Engineer: A glutamate on one of the target's helices sits amid the heavy chain's loops. The target is an ABM domain-containing protein from Carbonactinospora thermoautotrophica, and the binder is an antibody Fv, numbered sequentially along each chain.

Target: MKTSRDVPASPPRSTAKLRVVHLVRLHEGAEARFLEAYEQVGRQITTVQGHLSGQLCQSTEDPLQWIITSEWQAPEHYFAWLEGDGHRELVAPMHACVQESRSFRFTVRRETAS

Starting binder: VH: EVQLQQSGPVLVKPGASVKISCKASGYTFTSPIAHWVRQSNGKSLEWIGRIITEDGQASYKHNFKDKASLTVDKSSSTAYMELHSLTSEDSAVYYCARNRLFYWGQGTTLTVSS VL: QAVVTQESALTTSPGETVTLTCRSSTGAIKSRAFTNWVQEKPDHLFTGLIAGGGKRGPGVPARFSGSLIGDKAALTITGAQTEDEAIYFCALLAGTDYVFGGGTKLTVL

In silico complex, binder last:
């Protein structure tokens, strides 16, 4: 018998899937280089344990405003990749295209699928 | 060659706050994560938290989230940890570590004594 | 919350191969990517030996290697030397947090 304070909830955040979101603004004229750099990262990241999916999205209103998003089976996969060997060199061409960015990491609490 | 230089030893009374610095040198590019760890009584290590140096977003082990505040100054390649509301149980040697825990600072001894 | 367990002490001799292990209370360690090995020598001199993926740190001798053995992570020293006498910690990435083991004191006689 649980008290009202022992309400069952979503899986612990440490075992839930992780969604990473990068809001990026590109330098003018950098789109082609950025797309190529993203594809190079994609060739490596799709081999990484726990990587589930990734998307690169362009704003419908501002062609310099983009989102890079990815989903991970659990947070440790993402943090291991982030500190992994060669990561800095792999992402450097992409970062060179970026004027400014902000990054966010979220645990997935609910999801729906069609 | 990477070097992490920490601020010197600190002796304070209970209830004080202190700020420990960790200056990195020998990098052309900043390592993406700075970690903080403490060792009490020359025994086991406790991971305190991390800060992602690009965006300044910190995360903490649960028992340290009200004890520690992590910041970074990218222009000086210096990471900081502020410790709040110190008690004698916070007396320890505090370390910064970077680049997948390969590089460690020399440690900062904190003594909290009445 | 994960608890990471290591042998408290091991003794070896110069030239011998010794293996230190690291076990998680939450289950099998599924990837070398989640485990780091750190050496503590006298006067609190900490050095990372092995990072995620089994990568040796700069200047770390080739006799050090990281692996998975069954459900555990392992640090193997092939041909131990007297200067390898130290305390060895594993650090396991569990969710968003690192969790350190209690450390193994290695004596080389």

Analyst: That is Glu83, in a mostly helical site that also includes Glu76, Phe79 and Asp85. Every structure and outcome here is computed, not measured. Heavy and light residues belong to the binder, and all others to the target.

Engineer: The first trial makes heavy R50F and R100A. Does it retain less predicted affinity than the parent sequence, our best so far?

Analyst: Yes, far less. In the parent, heavy Arg50 in CDR-H2 rests against Phe79, while heavy Arg100 in CDR-H3 packs on Glu83 and forms a salt bridge with Asp85. The variant has no reliable pose. Losing positive charge beside an acidic patch plausibly hurts.

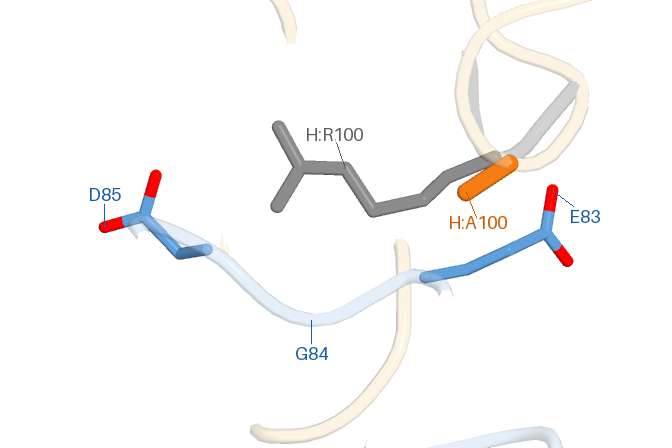
Heavy R100A overlaid on the parent's pose, with the old side chain gray, the new one orange and target Glu83, Gly84 and Asp85 blue. Throughout, dashed lines are the polar contacts of just the one model drawn; some don't hold up in repeat predictions, and the text doesn't count them.

Engineer: Is predicted binding worse or better with heavy R50K and D55T?

Analyst: Far worse, with no dependable placement. Heavy Asp55 in CDR-H2 only grazes Ser103 in the parent. Lysine keeps the charge at heavy 50, so arginine's flat end may matter against Phe79, though neither substitution is tested alone.

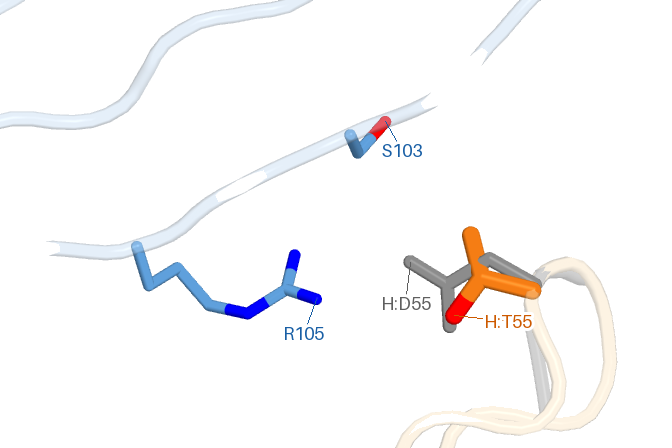
Heavy D55T overlaid on the parent's pose, near Ser103 and Arg105.

Engineer: I'm deciding whether to order heavy I33P with light F34V. How is it expected to bind?

Analyst: Worse. Proline in CDR-H1 keeps isoleucine's contacts with Leu82 and Glu83. In CDR-L1, light Phe34 covers Glu76, His77 and Ala80, but valine reaches only Glu76, suggesting that the broad ring is useful.

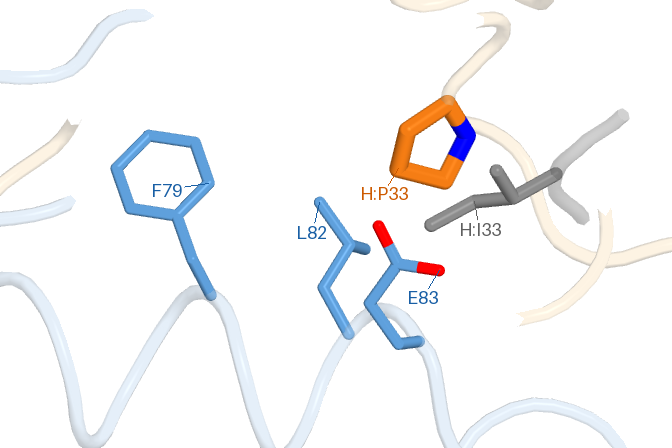
Heavy I33P with Phe79, Leu82 and Glu83.

Engineer: Is heavy R50Y with light L93D a stronger binder in the model?

Analyst: No, far weaker, and its position is uncertain. Light Leu93 in CDR-L3 lies against Glu76, Phe79 and Ala80. Aspartate would put negative charge beside a glutamate and nonpolar surface, and heavy Arg50's contact with Phe79 is disturbed too.

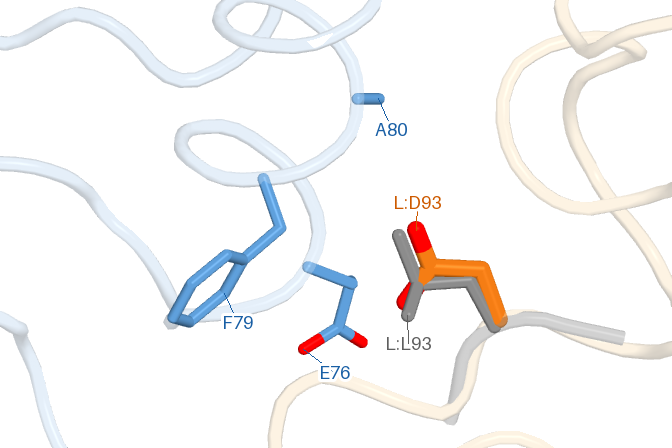
Light L93D overlaid on the parent's pose, near Glu76, Phe79 and Ala80.

Engineer: Do heavy Q57D and R100G leave less predicted affinity?

Analyst: Yes, less. The binder docks differently, and heavy 57 in CDR-H2 trades a hydrogen bond to Arg105 for contacts with Arg13 and Ser14. Heavy Gly100 keeps the backbone hydrogen bond to Glu83 but cannot pair with Asp85, which may loosen the original pose.

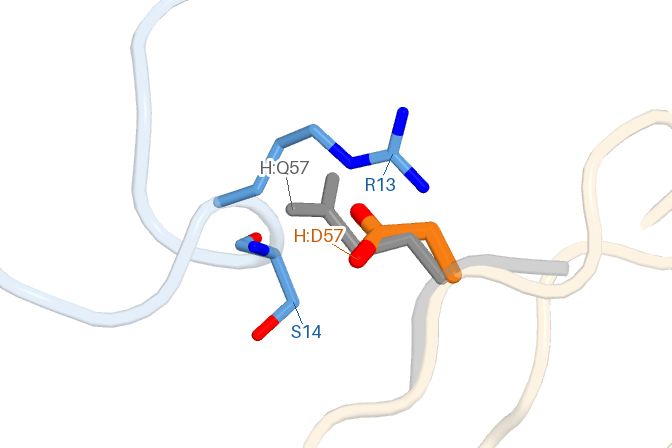
Heavy Q57D with Arg13 and Ser14, the old binder overlaid on the new pose.

Engineer: Is modelled binding worse or better with heavy P32S and Q57E?

Analyst: Better, and this becomes the parent sequence. Heavy 32 in CDR-H1 goes from brushing Leu82 to brushing His87 and Arg88. Heavy Glu57 packs on Ser103 instead of bonding to Arg105. A more flexible loop or an acid near that arginine could help, but the contacts don't settle it.

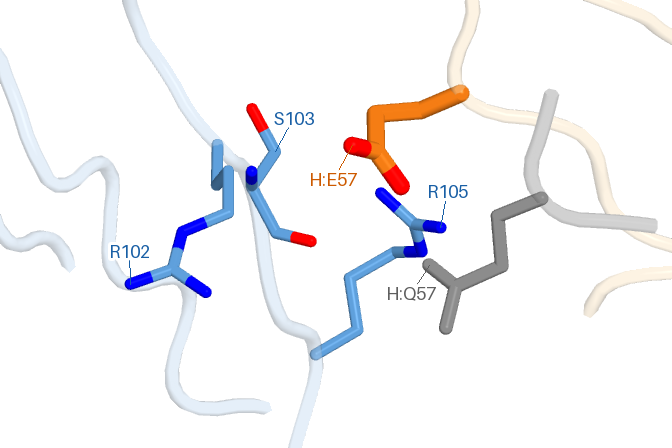
Heavy Q57E with Arg102, Ser103 and Arg105.

Engineer: Suppose I order heavy S32Y with light L93K. Should I expect better or worse binding?

Analyst: Far worse. No convincing pose emerges. Tyrosine may crowd His87 and Arg88, which serine only skims, and lysine brings charge to leucine's nonpolar seat on Phe79 and Ala80.

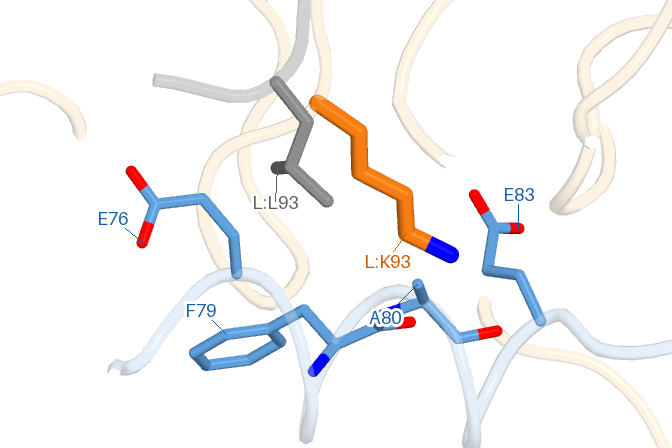
Light L93K overlaid on the parent's pose, near Glu76, Phe79, Ala80 and Glu83.

Engineer: Do light S31D and L93I make a stronger predicted binder?

Analyst: No, weaker. Light 31 in CDR-L1 drifts from the edge of Gln49 to His77, and light Ile93 holds only Glu76. The pose shifts. Heavy Arg100 gains a salt bridge to Glu76, but heavy His35 loses its hydrogen bond to Glu83 and light Lys55 its bridge to Asp85. Even leucine's isomer may fit poorly here.

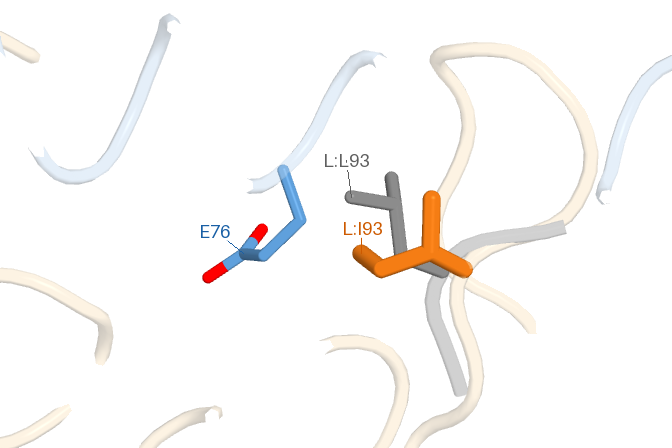
Light L93I with Glu76, the old binder overlaid on the new pose.

Engineer: Does the variant with heavy S32W and light L93V retain less computed affinity?

Analyst: Yes, far less, without a trustworthy pose. Tryptophan may be too bulky beside His87 and Arg88, and valine too short to span Glu76, Phe79 and Ala80.

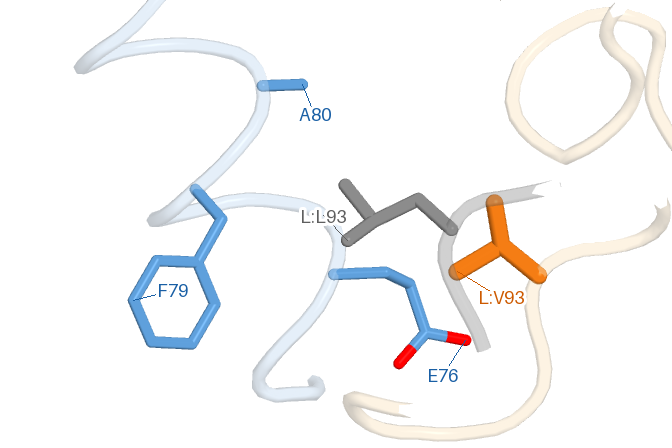
Light L93V with Glu76, Phe79 and Ala80.

Engineer: Is predicted binding worse or better with heavy E57D and light S31N?

Analyst: Far worse, despite new bonds. Heavy Asp57 exchanges packing on Ser103 for a salt bridge with Arg105, and light Asn31 hydrogen-bonds to Gln49. But the pose moves, bringing heavy Arg50 near the like-charged Arg105 and taking heavy Glu54 off His95. Perhaps the shorter acid reaches its partner at the expense of the overall fit.

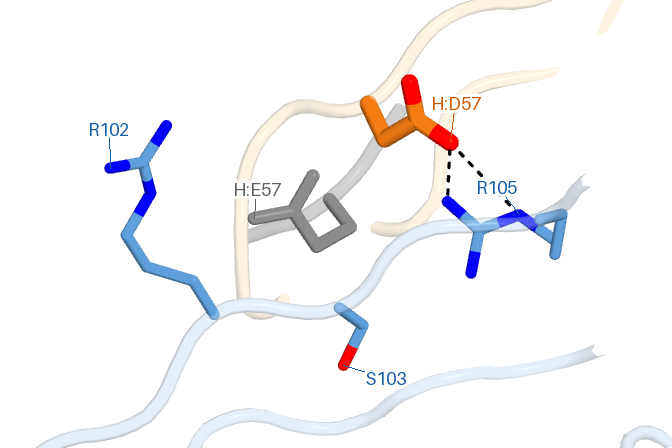
Heavy E57D with Arg102, Ser103 and Arg105.

Engineer: I'm weighing an order of light A94I with T96E. Is it expected to bind better or worse?

Analyst: Better, so both CDR-L3 substitutions carry forward. Light Glu96 keeps threonine's contact with Phe79 and adds packing and a salt bridge with Arg105. Light 94 just skims Glu76 either way, and light Tyr98 loses a hydrogen bond to Glu83. The new charge pair is the likeliest explanation, though it isn't isolated.

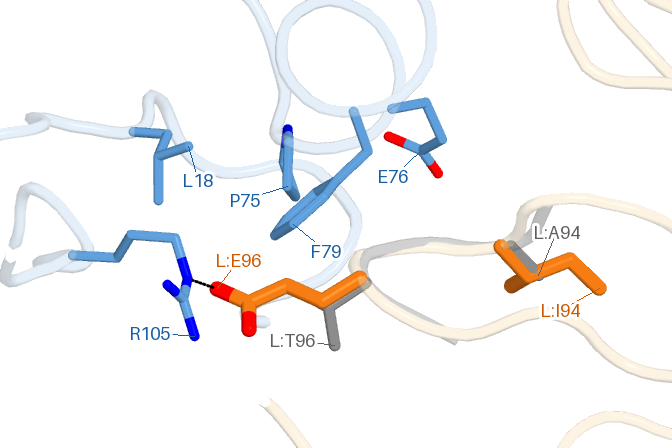
Light T96E and A94I with Leu18, Pro75, Glu76, Phe79 and Arg105.

Engineer: Is heavy A58T with light A33P predicted to be stronger?

Analyst: No, far weaker. Heavy 58 in CDR-H2 makes no lasting contact before or after. Light 33 in CDR-L1 moves from grazing Ala80 to grazing Gln49, and heavy Glu57 leaves Serine 103. These small changes hardly explain such a drop, although proline could distort the loop.

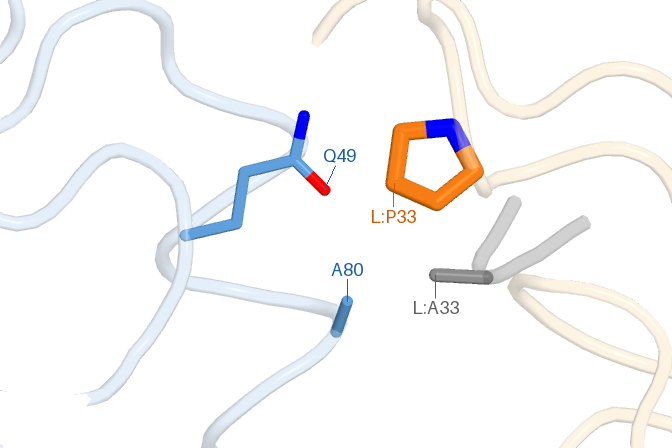
Light A33P with Gln49 and Ala80.

Engineer: Does heavy D55G with A58T retain less modelled affinity?

Analyst: No, it holds more and becomes the parent sequence. Heavy Gly55 skims His95 and Ser101, where aspartate skimmed Ser101 and Ser103. Heavy Thr58 now makes a backbone hydrogen bond to Arg105, heavy Ile52 packs on Leu82, and heavy Glu57 packs on and hydrogen-bonds to Tyr78. Glycine may let CDR-H2 settle closer. The threonine is evidently tolerated, which casts suspicion on the previous trial's proline.

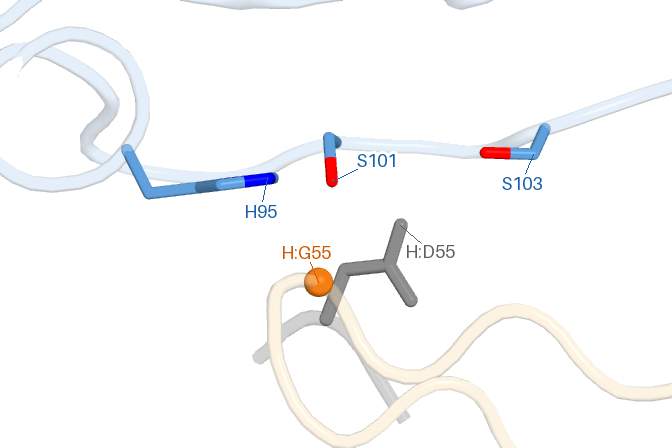
Heavy D55G with His95, Ser101 and Ser103.

Engineer: Is computed binding worse or better with heavy N99S and light A33P?

Analyst: Worse. Heavy 99 in CDR-H3 loses its faint touch on Glu83, and light 33 again slips from Ala80 toward Gln49. CDR-H1 gains contacts with Arg88 and Glu89, but light Leu93 comes off Phe79. Both variants with this proline lose ground, consistent with an unfavorable loop shape.

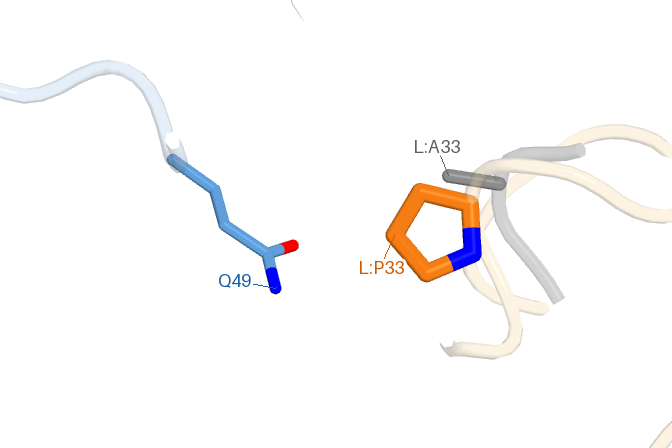
Light A33P with Gln49.

Engineer: If I order heavy G55E with light I94M, is better or worse binding predicted?

Analyst: Worse. Heavy Glu55 packs on His95 and hydrogen-bonds to it and Ser103, far more contact than glycine makes, yet heavy Glu57 stops packing on Tyr78. Light Met94 stays peripheral, brushing Ser14 as well as Glu76. A side chain at heavy 55 may cost the loop its close fit.

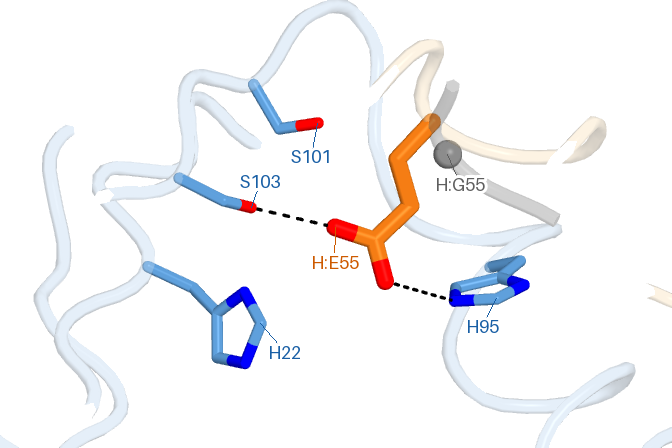
Heavy G55E with His22, His95, Ser101 and Ser103.

Engineer: Do heavy T30E and light S31D give a stronger modelled binder?

Analyst: No, weaker. Heavy Thr30 in CDR-H1 hydrogen-bonds to Asp85, and its backbone bonds to that of Gly86, His87 and Arg88. Glutamate loses these bonds and probably repels Asp85. Light 31 still only grazes Gln49, and a restored bond from light Tyr98 to Glu83 doesn't compensate.

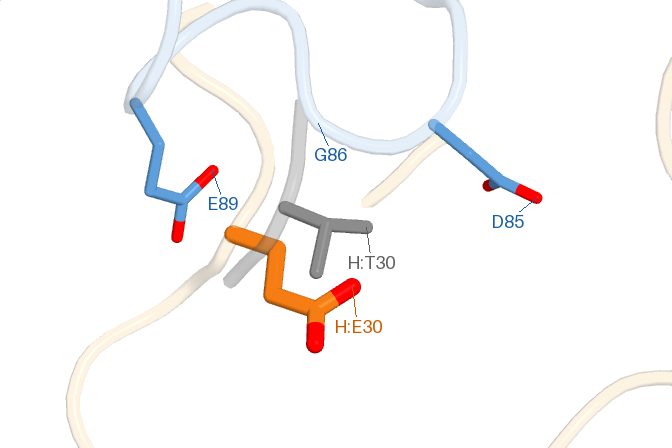
Heavy T30E with Asp85, Gly86 and Glu89.

Engineer: Does heavy I33V with light L93D retain less predicted affinity?

Analyst: Yes, far less, and no pose is credible. Valine shortens the side chain lying on Leu82 and Glu83, while aspartate again replaces the leucine against Glu76 and Phe79. Recurring losses at light 93 suggest it contributes, though it never changes alone.

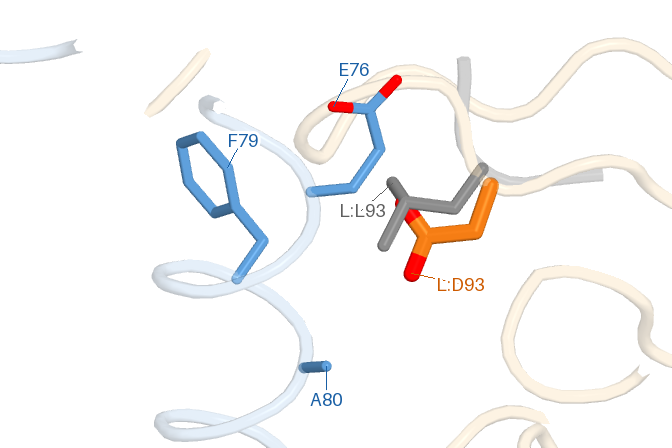
Light L93D overlaid on the parent's pose, beside Glu76, Phe79 and Ala80.

Engineer: Which design is best overall?

Analyst: The one carrying heavy P32S, D55G, Q57E and A58T with light A94I and T96E. It is predicted to bind far better than the start, with a confidently modelled interface.

Its sequence: VH: EVQLQQSGPVLVKPGASVKISCKASGYTFTSSIAHWVRQSNGKSLEWIGRIITEGGETSYKHNFKDKASLTVDKSSSTAYMELHSLTSEDSAVYYCARNRLFYWGQGTTLTVSS VL: QAVVTQESALTTSPGETVTLTCRSSTGAIKSRAFTNWVQEKPDHLFTGLIAGGGKRGPGVPARFSGSLIGDKAALTITGAQTEDEAIYFCALLIGEDYVFGGGTKLTVL

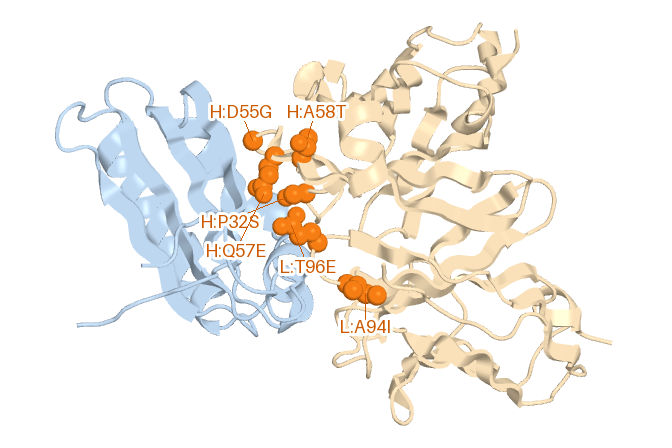
The final complex, with the target pale blue, the binder pale orange and side chains that differ from the start as orange spheres.

Engineer: So what does this target want from a binder?

Analyst: The predictions favor close packing along the helix from Glu76 to Glu83, using leucine at light 93, an aromatic ring at light 34, arginine at heavy 50 and a nonpolar residue at heavy 33. Glu83 takes hydrogen bonds from heavy His35 and the heavy Arg100 backbone. Asp85 suits the positive charges of heavy Arg100 and light Lys55, and the hydroxyl of heavy Thr30. Arg105 pairs with glutamates at heavy 57 and light 96, and Arg88 with heavy Glu54. Small residues are favored at heavy 32 and 55.

Since the substitutions come in pairs, these preferences are inferences. The predictions argue against replacing heavy Arg50, heavy Arg100 or light Leu93, against acids at heavy 30 or light 31, and against aspartate at heavy 57, bulky rings at heavy 32 and proline at light 33. They also disfavor extra bonds that come at the cost of the surrounding fit.